The starting design is an 80-residue minibinder that rests its first two helices against its target, NADH-quinone oxidoreductase subunit C.

Target sequence: MDGETNSPELILGSLKSQFPDVVSDALIDPRPPYMVCANVDKERIVDVCSYLKDDRQFNRLSGITSVDFLEESKFEVVYMIASYDHSVIVKLKAEVPRDESPSIDTVTTVWWNANWYEREVYEMMGIYFNGHPELTPLVLTDDMIGEYPLRKDYPEYPQTTAKYPYSDDQESVVESEYPLEEKPWPAERYYPE

Starting binder: SDMQAFMVVRSVILLLSTDRDPAKEVGVRLLAKNSGVPLSEQEVSDYVEIASRSEEGIMAVIASIAKASPELERVFKENF

Predicted structure:
């Protein structure tokens, strides 16, 4: 340790100084627990995550989620990053174009427990994680693979049914935070095998 | 296994968090599958309808499946 005490302010400043063209919209949420929030260029996600892990002792990945911004033709991958050694929490958001082959680099090289979260995001949203050691479905039944059921336009666009029409007032944006805001289940308790 | 427990927990979280009826159906089917509880198509339809009414309805669906799955009951108590 370089003798510095990590604080939200120190981490915010370090992200801005270390990654001035890569990190944007960086702020500290004014409500407890004062999370450091930032957008990160998806092409540099591994670099930013590696910095947090190796230099600032963020050795706990609490979760990875995703959001479908259908009307803006983009996805957002959200990383909840924490530490066993200090109390600062970082929320990184990486935008991914909603095109034919949405993708972002794996962070399993930074935190191995990203493995199962990335598999879940892949099967639910159809976002590919480049370099993932085994990017196969984990949670879905075989009949749902390739359907991407957390997408905002599910099930209307595989043309399998219109029985349950999707409403614009659905809370799909809330879903981007649901695994990370659920208090009873500490996601980092489980490791990939 | 740890992977099985992860899948059960994620199925519960999916069911609790989705607001869209098609996604709730996915949540019901995944919870049943990952808990080892076969459901008929009628049971799926009934559970989706119950889960769509309220959070209390979602809890009733989880409780009903847990009657046939000690694994779900244990995992739910440990994580929720």
């Amino acid at each position: 340790m370089d003798g510095e005490t990590n604080s939200p302010e120190l981490i915010l400043g370090s992200l801005k100084s270390q990654f001035p063209d890569v990190v944007s919209d960086a702020l500290i949420d004014p409500r407890p627990p004062y999370m450091v929030c930032a957008n990160v260029d998806k092409e540099r996600i591994v670099d930013v995550c590696s910095y947090l892990k190796d230099d600032r002792q963020f050795n706990r990945l609490s979760g990875i989620t995703s959001v479908d911004f259908l009307e803006e033709s983009k996805f957002e991958v959200v990383y909840m990053i924490a530490s066993y050694d200090h109390s600062v929490i970082v929320k990184l958001k990486a935008e991914v174009p909603r095109d034919e082959s949405p993708s972002i680099d794996t962070v399993t090289t930074v935190w191995w427990n990203a493995n199962w979260y990335e598999r879940e995001v892949y099967e639910m949203m159809g976002i590919y994680f480049n370099g993932h050691p085994e990017l196969t479905p984990l949670v879905l039944t075989d009949d749902m693979i390739g359907e991407y059921p957390l997408r905002k336009d599910y099930p209307e666009y595989p043309q399998t049914t219109a029985k349950y029409p999707y409403s614009d007032d659905q809370e799909s944006v809330v879903e981007s935070e649901y695994p990370l805001e659920e208090k009873p289940w500490p996601a980092e308790r489980y490791y990939p095998e | 296994s740890d992977m099985q427990a992860f899948m059960v927990v994620r199925s519960v979280i999916l069911l609790l968090s989705t607001d869209r009826d098609p996604a709730k159906e996915v949540g019901v089917r995944l919870l049943a599958k990952n808990s080892g509880v076969p459901l008929s198509e009628q049971e799926v339809s009934d559970y989706v309808e119950i889960a769509s009414r309220s959070e209390e309805g979602i809890m009733a669906v989880i409780a009903s499946i847990a009657k046939a799955s000690p694994e779900l009951e244990r995992v739910f108590k440990e994580n929720f």

On binder helix 1, Met3, Phe6 and Met7 cover a target patch formed by Trp116, Tyr117 and Leu138, while the binder's Arg10 makes a salt bridge with target Glu120. Helix 2 lies across target residues including Val139, Leu140 and Tyr154. All structures and binding outcomes here are computed predictions, not assay results.

Each mutant is built on and compared with the running best, initially this design.

## Mutant 1: F6M

Does F6M damage the interface?

Prediction: Yes, binding likely suffers. On binder helix 1, Phe6 lies against target Trp116, Tyr117 and Leu138. With methionine, the binder has no reliable placement, perhaps because a flexible chain replaces a flat ring poorly.

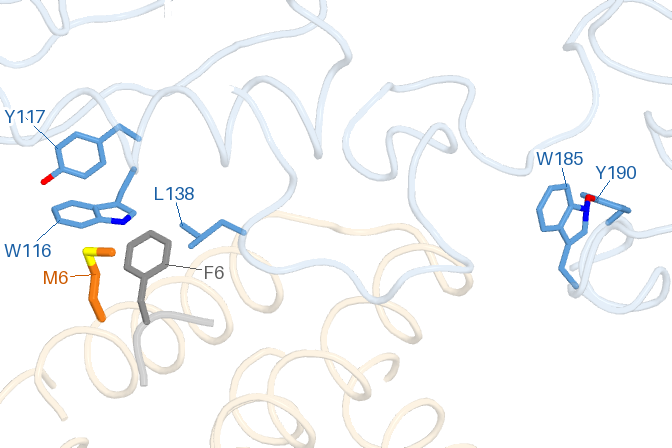
F6M beside target Trp116, Tyr117 and Leu138, with the old side chain gray, the new one orange and target residues blue. Here and below, any dashes link polar atoms that lie close in one sampled model; the description keeps to bonds found in a majority of the models.

## Mutant 2: M7Y and I13Y

Would M7Y with I13Y be a step backward?

Prediction: Yes, modelled binding worsens. In binder helix 1, Met7 touches target Leu138, while Ile13 has no consistent partner. The mutant's position is uncertain. Aromatic bulk may be hard to accommodate, but neither swap can be blamed alone.

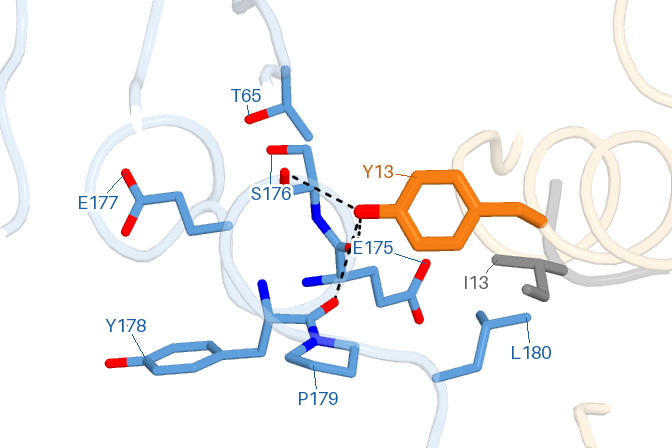
I13Y with target Thr65 and the stretch from Glu175 to Leu180.

## Mutant 3: F6D

What does F6D do to the interaction?

Prediction: It likely loosens it. The binder gives up its ring against target Trp116, Tyr117 and Leu138, and no dependable arrangement emerges. Like methionine, aspartate may fail to reproduce aromatic packing, and it brings charge to a largely nonpolar patch.

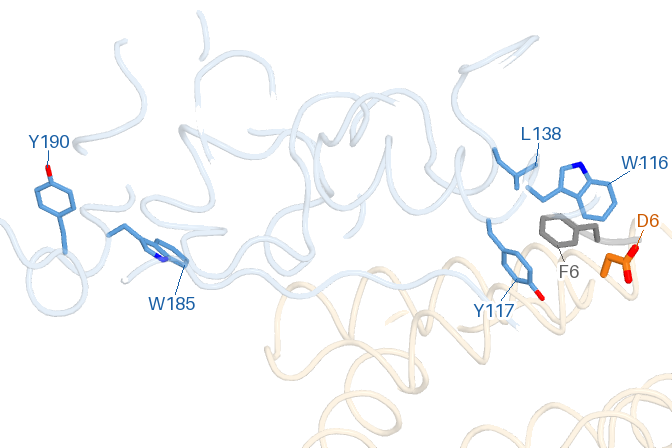
F6D near target Trp116, Tyr117 and Leu138.

## Mutant 4: S17N and F80M

Do S17N and F80M harm the interface?

Prediction: Yes, binding is expected to suffer. Neither Ser17 on binder helix 1 nor Phe80 at the binder's tail steadily touches the target, yet the mutant cannot be placed with confidence. The contacts do not explain this.

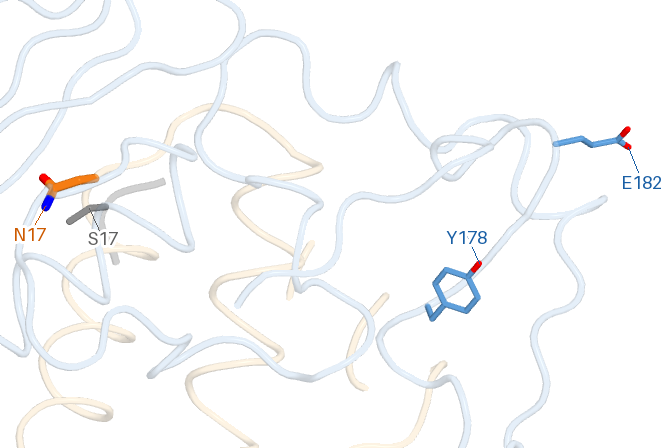
S17N with target Tyr178 and Glu182.

## Mutant 5: M7G

Would M7G set the binder back?

Prediction: No, it is a large step forward in computed binding, and becomes the running best. Binder Met7 leans on target Leu138, whereas glycine only grazes target Glu120 and Val139.

The binder shifts, so its Ser11 hydrogen-bonds to target Glu120 and its Leu15 meets target Met124 and Pro149. Binder Met3 and Phe6 leave target Leu138, and Phe6 also leaves target Tyr117. The benefit may come from this reseating of helix 1 more than from glycine's own contacts.

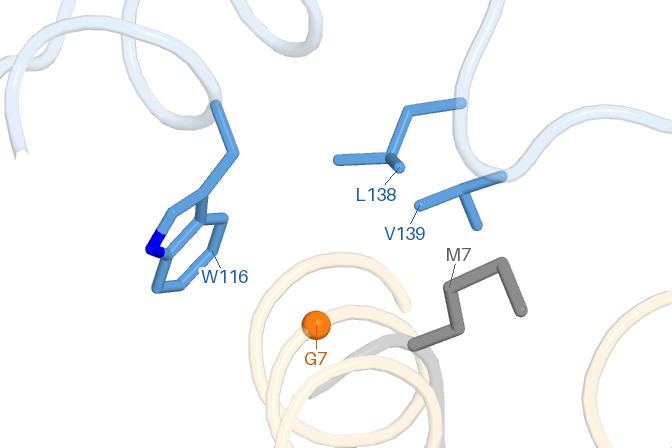
M7G beside target Trp116, Leu138 and Val139.

## Mutant 6: P22R and E25H

How do P22R and E25H affect the interaction?

Prediction: They likely loosen it. On binder helix 2, Pro22 rests on target Tyr154 and Pro155. Arginine hydrogen-bonds to both, reaches target Glu156 and Tyr157, and forms a salt bridge with target Glu147. Binder position 25 stays unengaged, while binder Val26 loses target Pro149. That loss, or giving up proline's rigidity, may outweigh the new bonds.

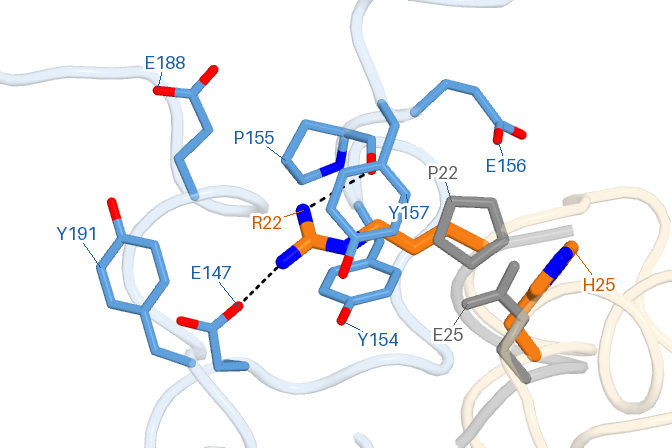
P22R and E25H with target Glu147, Tyr154, Pro155 and Glu156.

## Mutant 7: M3F

Does M3F hurt the interface?

Prediction: No, binding likely holds, though the swap is not kept. Either side chain at this end of binder helix 1 meets target Trp116, which binder Gln4 now also touches. Both nonpolar groups seem adequate.

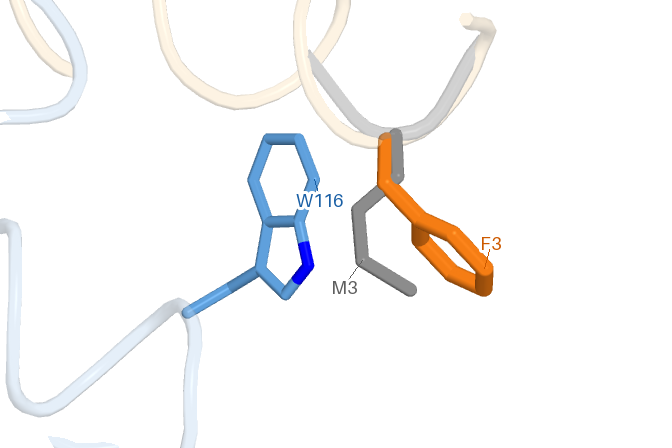
M3F at target Trp116, with the old binder overlaid on the new pose.

## Mutant 8: N34Y

Is N34Y a step backward?

Prediction: No, modelled binding takes a step forward, and the swap joins M7G in the running best. Asn34 on binder helix 2 has no lasting target contact. Tyrosine lies against target Val139 and hydrogen-bonds to its backbone, suggesting that its longer reach bridges a gap.

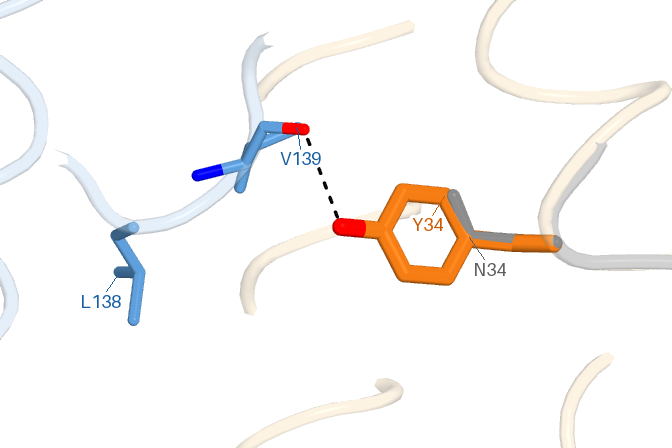
N34Y near target Leu138 and Val139, with the old binder overlaid on the new pose.

## Mutant 9: R20W and L39F

What do R20W and L39F do to the interaction?

Prediction: They likely loosen it greatly. Both sit in binder loops. Arg20 hydrogen-bonds to the backbone of target Arg151 and touches target Lys152. Tryptophan lies along target Leu150 to Lys152 without that bond, and binder position 39 stays out of steady contact. The missing bond may matter, though the swaps are not separated.

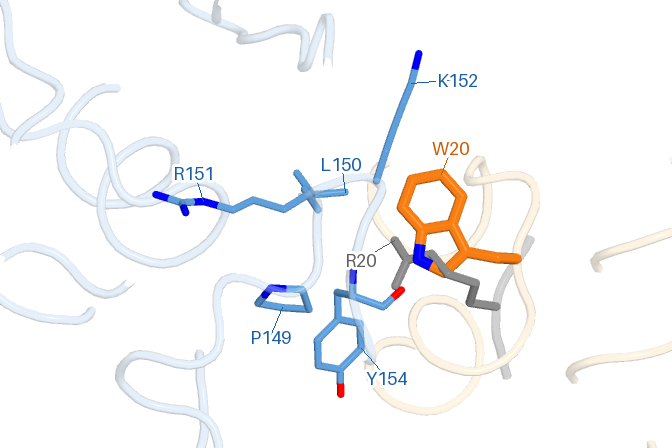
R20W beside target Leu150, Arg151 and Lys152.

## Mutant 10: R29E and L30P

Do R29E and L30P damage the interface?

Prediction: Yes, binding likely suffers badly. On binder helix 2, Leu30 covers target Val139 and Leu140, while Arg29 has no steady partner. The mutant has no trustworthy placement. Proline may disrupt the helix, but the charge reversal could contribute.

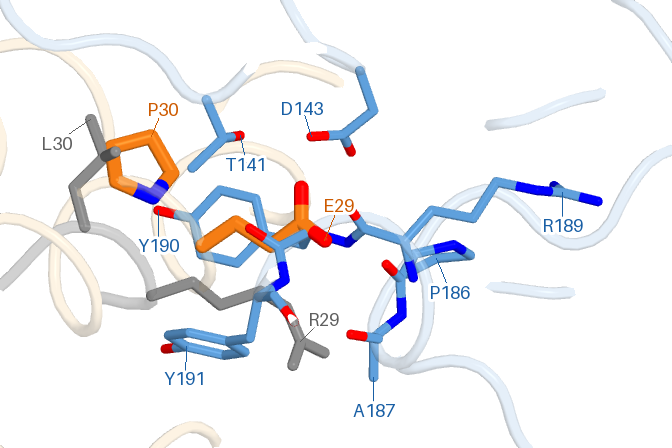
R29E and L30P overlaid on the earlier pose, near target Thr141, Asp143 and Tyr190.

## Mutant 11: E41Q

Would E41Q be a setback?

Prediction: No, computed binding more or less stands still, and the swap is left behind. Neither residue, on binder helix 3, engages the target. Elsewhere, binder Met3 gains target Tyr191 and binder Phe6 gains target Trp185 and Pro186, while binder Leu30 loses target Val139.

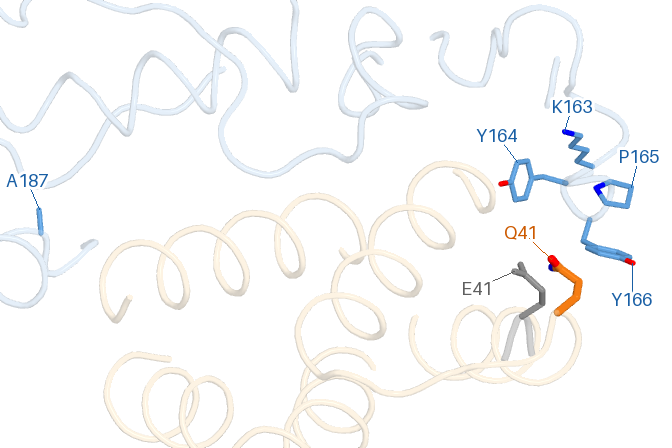
E41Q with target Lys163, Tyr164, Pro165 and Tyr166.

## Mutant 12: A23R

How does A23R change the interaction?

Prediction: It is expected to loosen it sharply. Ala23 on binder helix 2 just brushes target Pro149 and Tyr154. Arginine meets Tyr154 and bonds to the backbone of target Arg151, but binder Arg20 loses target Arg151 and Lys152, and binder Ser11 loses target Val139. The long side chain appears to displace its neighbour.

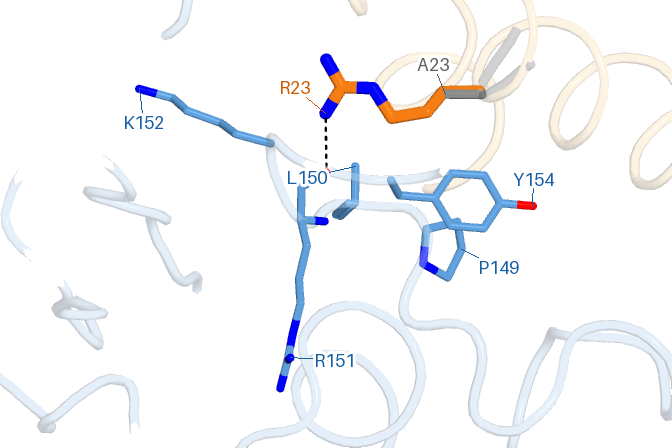
A23R near target Pro149, Arg151 and Tyr154, with the old binder overlaid on the new pose.

## Mutant 13: G7M and R20N

Do G7M and R20N harm the interface?

Prediction: No, they likely benefit binding greatly, and both enter the running best. Where glycine only skims target Glu120, the restored binder Met7 nestles against target Trp116, Tyr117, Glu120 and Leu138, a broader seat than at the start. In the binder's loop, Asn20 trades arginine's contacts with target Arg151 and Lys152 for a hydrogen bond to the backbone of target Tyr154. Binder Val8 also gains target Val139.

Methionine's value may depend on how the binder sits, which would fit the earlier gain from removing it. Neither swap earns the credit alone.

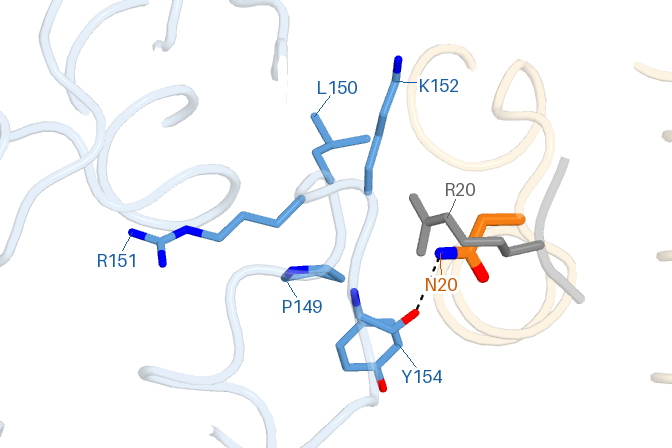
R20N beside target Arg151, Lys152 and Tyr154.

## Mutant 14: R10W

Would R10W be a step backward?

Prediction: Yes, modelled binding worsens severely. Arg10 on binder helix 1 pairs with target Glu120, lies against target Tyr117 and hydrogen-bonds to the backbone of target Ile64. Tryptophan leaves the placement unresolved, plausibly because it cannot supply the charge.

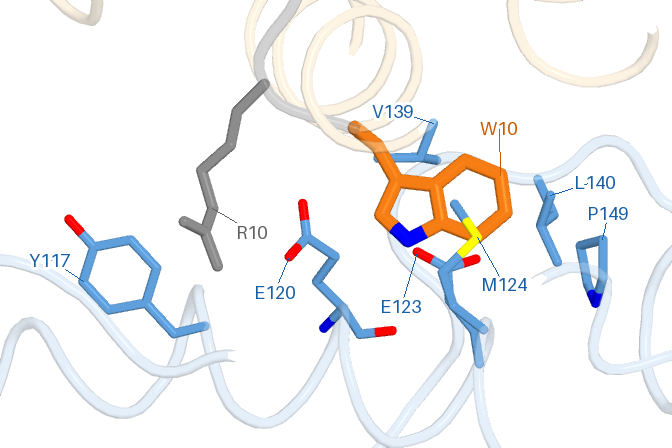
R10W overlaid on the earlier pose, near target Tyr117 and Glu120.

## Mutant 15: L30M

What does L30M do to the interaction?

Prediction: Nothing notable; it likely holds, and the running best keeps leucine. From binder helix 2, both residues cover target Val139 and Leu140, although binder Ser11 slips off Val139. Similar size and nonpolar character seem sufficient.

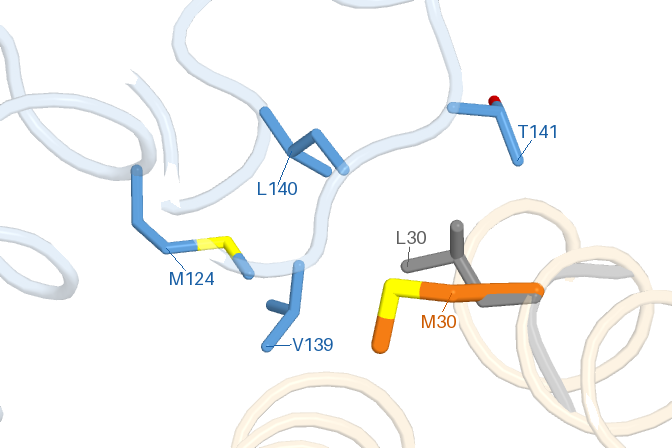
L30M near target Val139 and Leu140, with the old binder overlaid on the new pose.

## Mutant 16: M7W

Does M7W damage the interface?

Prediction: Yes, binding likely suffers heavily. Binder Met7 fits among target Trp116, Tyr117, Glu120 and Leu138, whereas tryptophan yields no convincing arrangement. Its rigid rings are probably too large, consistent with the earlier mutant carrying tyrosine here.

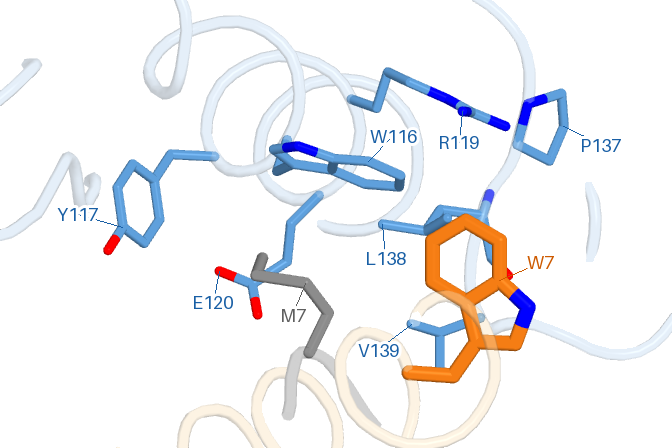
M7W overlaid on the earlier pose, among target Trp116, Tyr117, Glu120 and Leu138.

## Mutant 17: M3I and S11K

Would M3I with S11K set the binder back?

Prediction: Yes, computed binding is far worse. On binder helix 1, Met3 touches target Trp116, while Ser11 bonds to target Glu120 and touches target Val139. The mutant's position is unclear. Lysine may overfill serine's space despite its complementary charge, but M3I could share the blame.

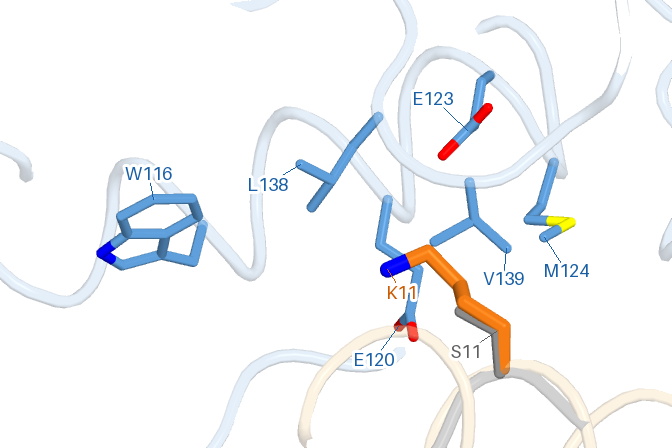
S11K overlaid on the earlier pose, near target Glu120 and Val139.

## Mutant 18: Y34R

How does Y34R affect the interaction?

Prediction: Very little; it likely holds, and tyrosine stays. On binder helix 2, arginine keeps the hydrogen bond to the backbone of target Val139 but loses the packing there. Binder Gln4, Leu14 and Leu30 gain target Leu138, Tyr190 and Met144 respectively, perhaps compensating.

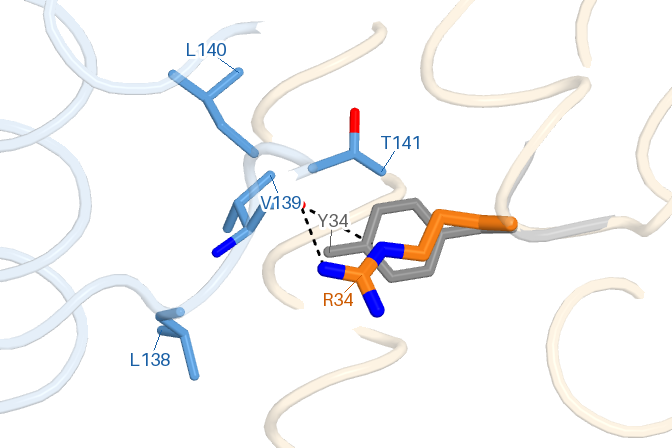
Y34R near target Val139, with the old binder overlaid on the new pose.

## What the predictions favor

The overall best is mutant 13, with a confidently modelled interface and far better predicted binding than the start. Because Met7 is restored, its net swaps are R20N and N34Y.

Final binder: SDMQAFMVVRSVILLLSTDNDPAKEVGVRLLAKYSGVPLSEQEVSDYVEIASRSEEGIMAVIASIAKASPELERVFKENF

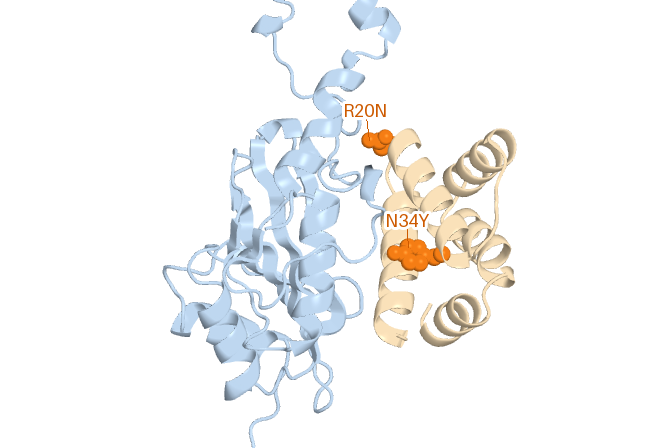
The final complex, with the target pale blue, the binder pale orange and the R20N and N34Y side chains as orange spheres.

On binder helix 1, the predictions favor a positive Arg10 and a small polar Ser11 facing target Glu120. Nonpolar binder residues surround them: methionine or phenylalanine at position 3, Val8, Leu14, Leu15 and, in the final pose, a flexible Met7.

On binder helix 2, they favor Pro22 and Val26 against target Tyr154, a small residue at 23, and leucine or methionine at 30 over target Val139 and Leu140. Hydrogen bonds to the target's backbone complete the interface, from binder Asn20 and from tyrosine or arginine at 34.

The predictions argue against large rings at binder position 7, tryptophan at 10, arginine at 23 and, in the starting pose, losing the Phe6 ring. Paired swaps cast less certain doubt on lysine at 11, tryptophan at 20, arginine at 22 and proline at 30. They also caution against adding a contact at the expense of those its neighbours already make.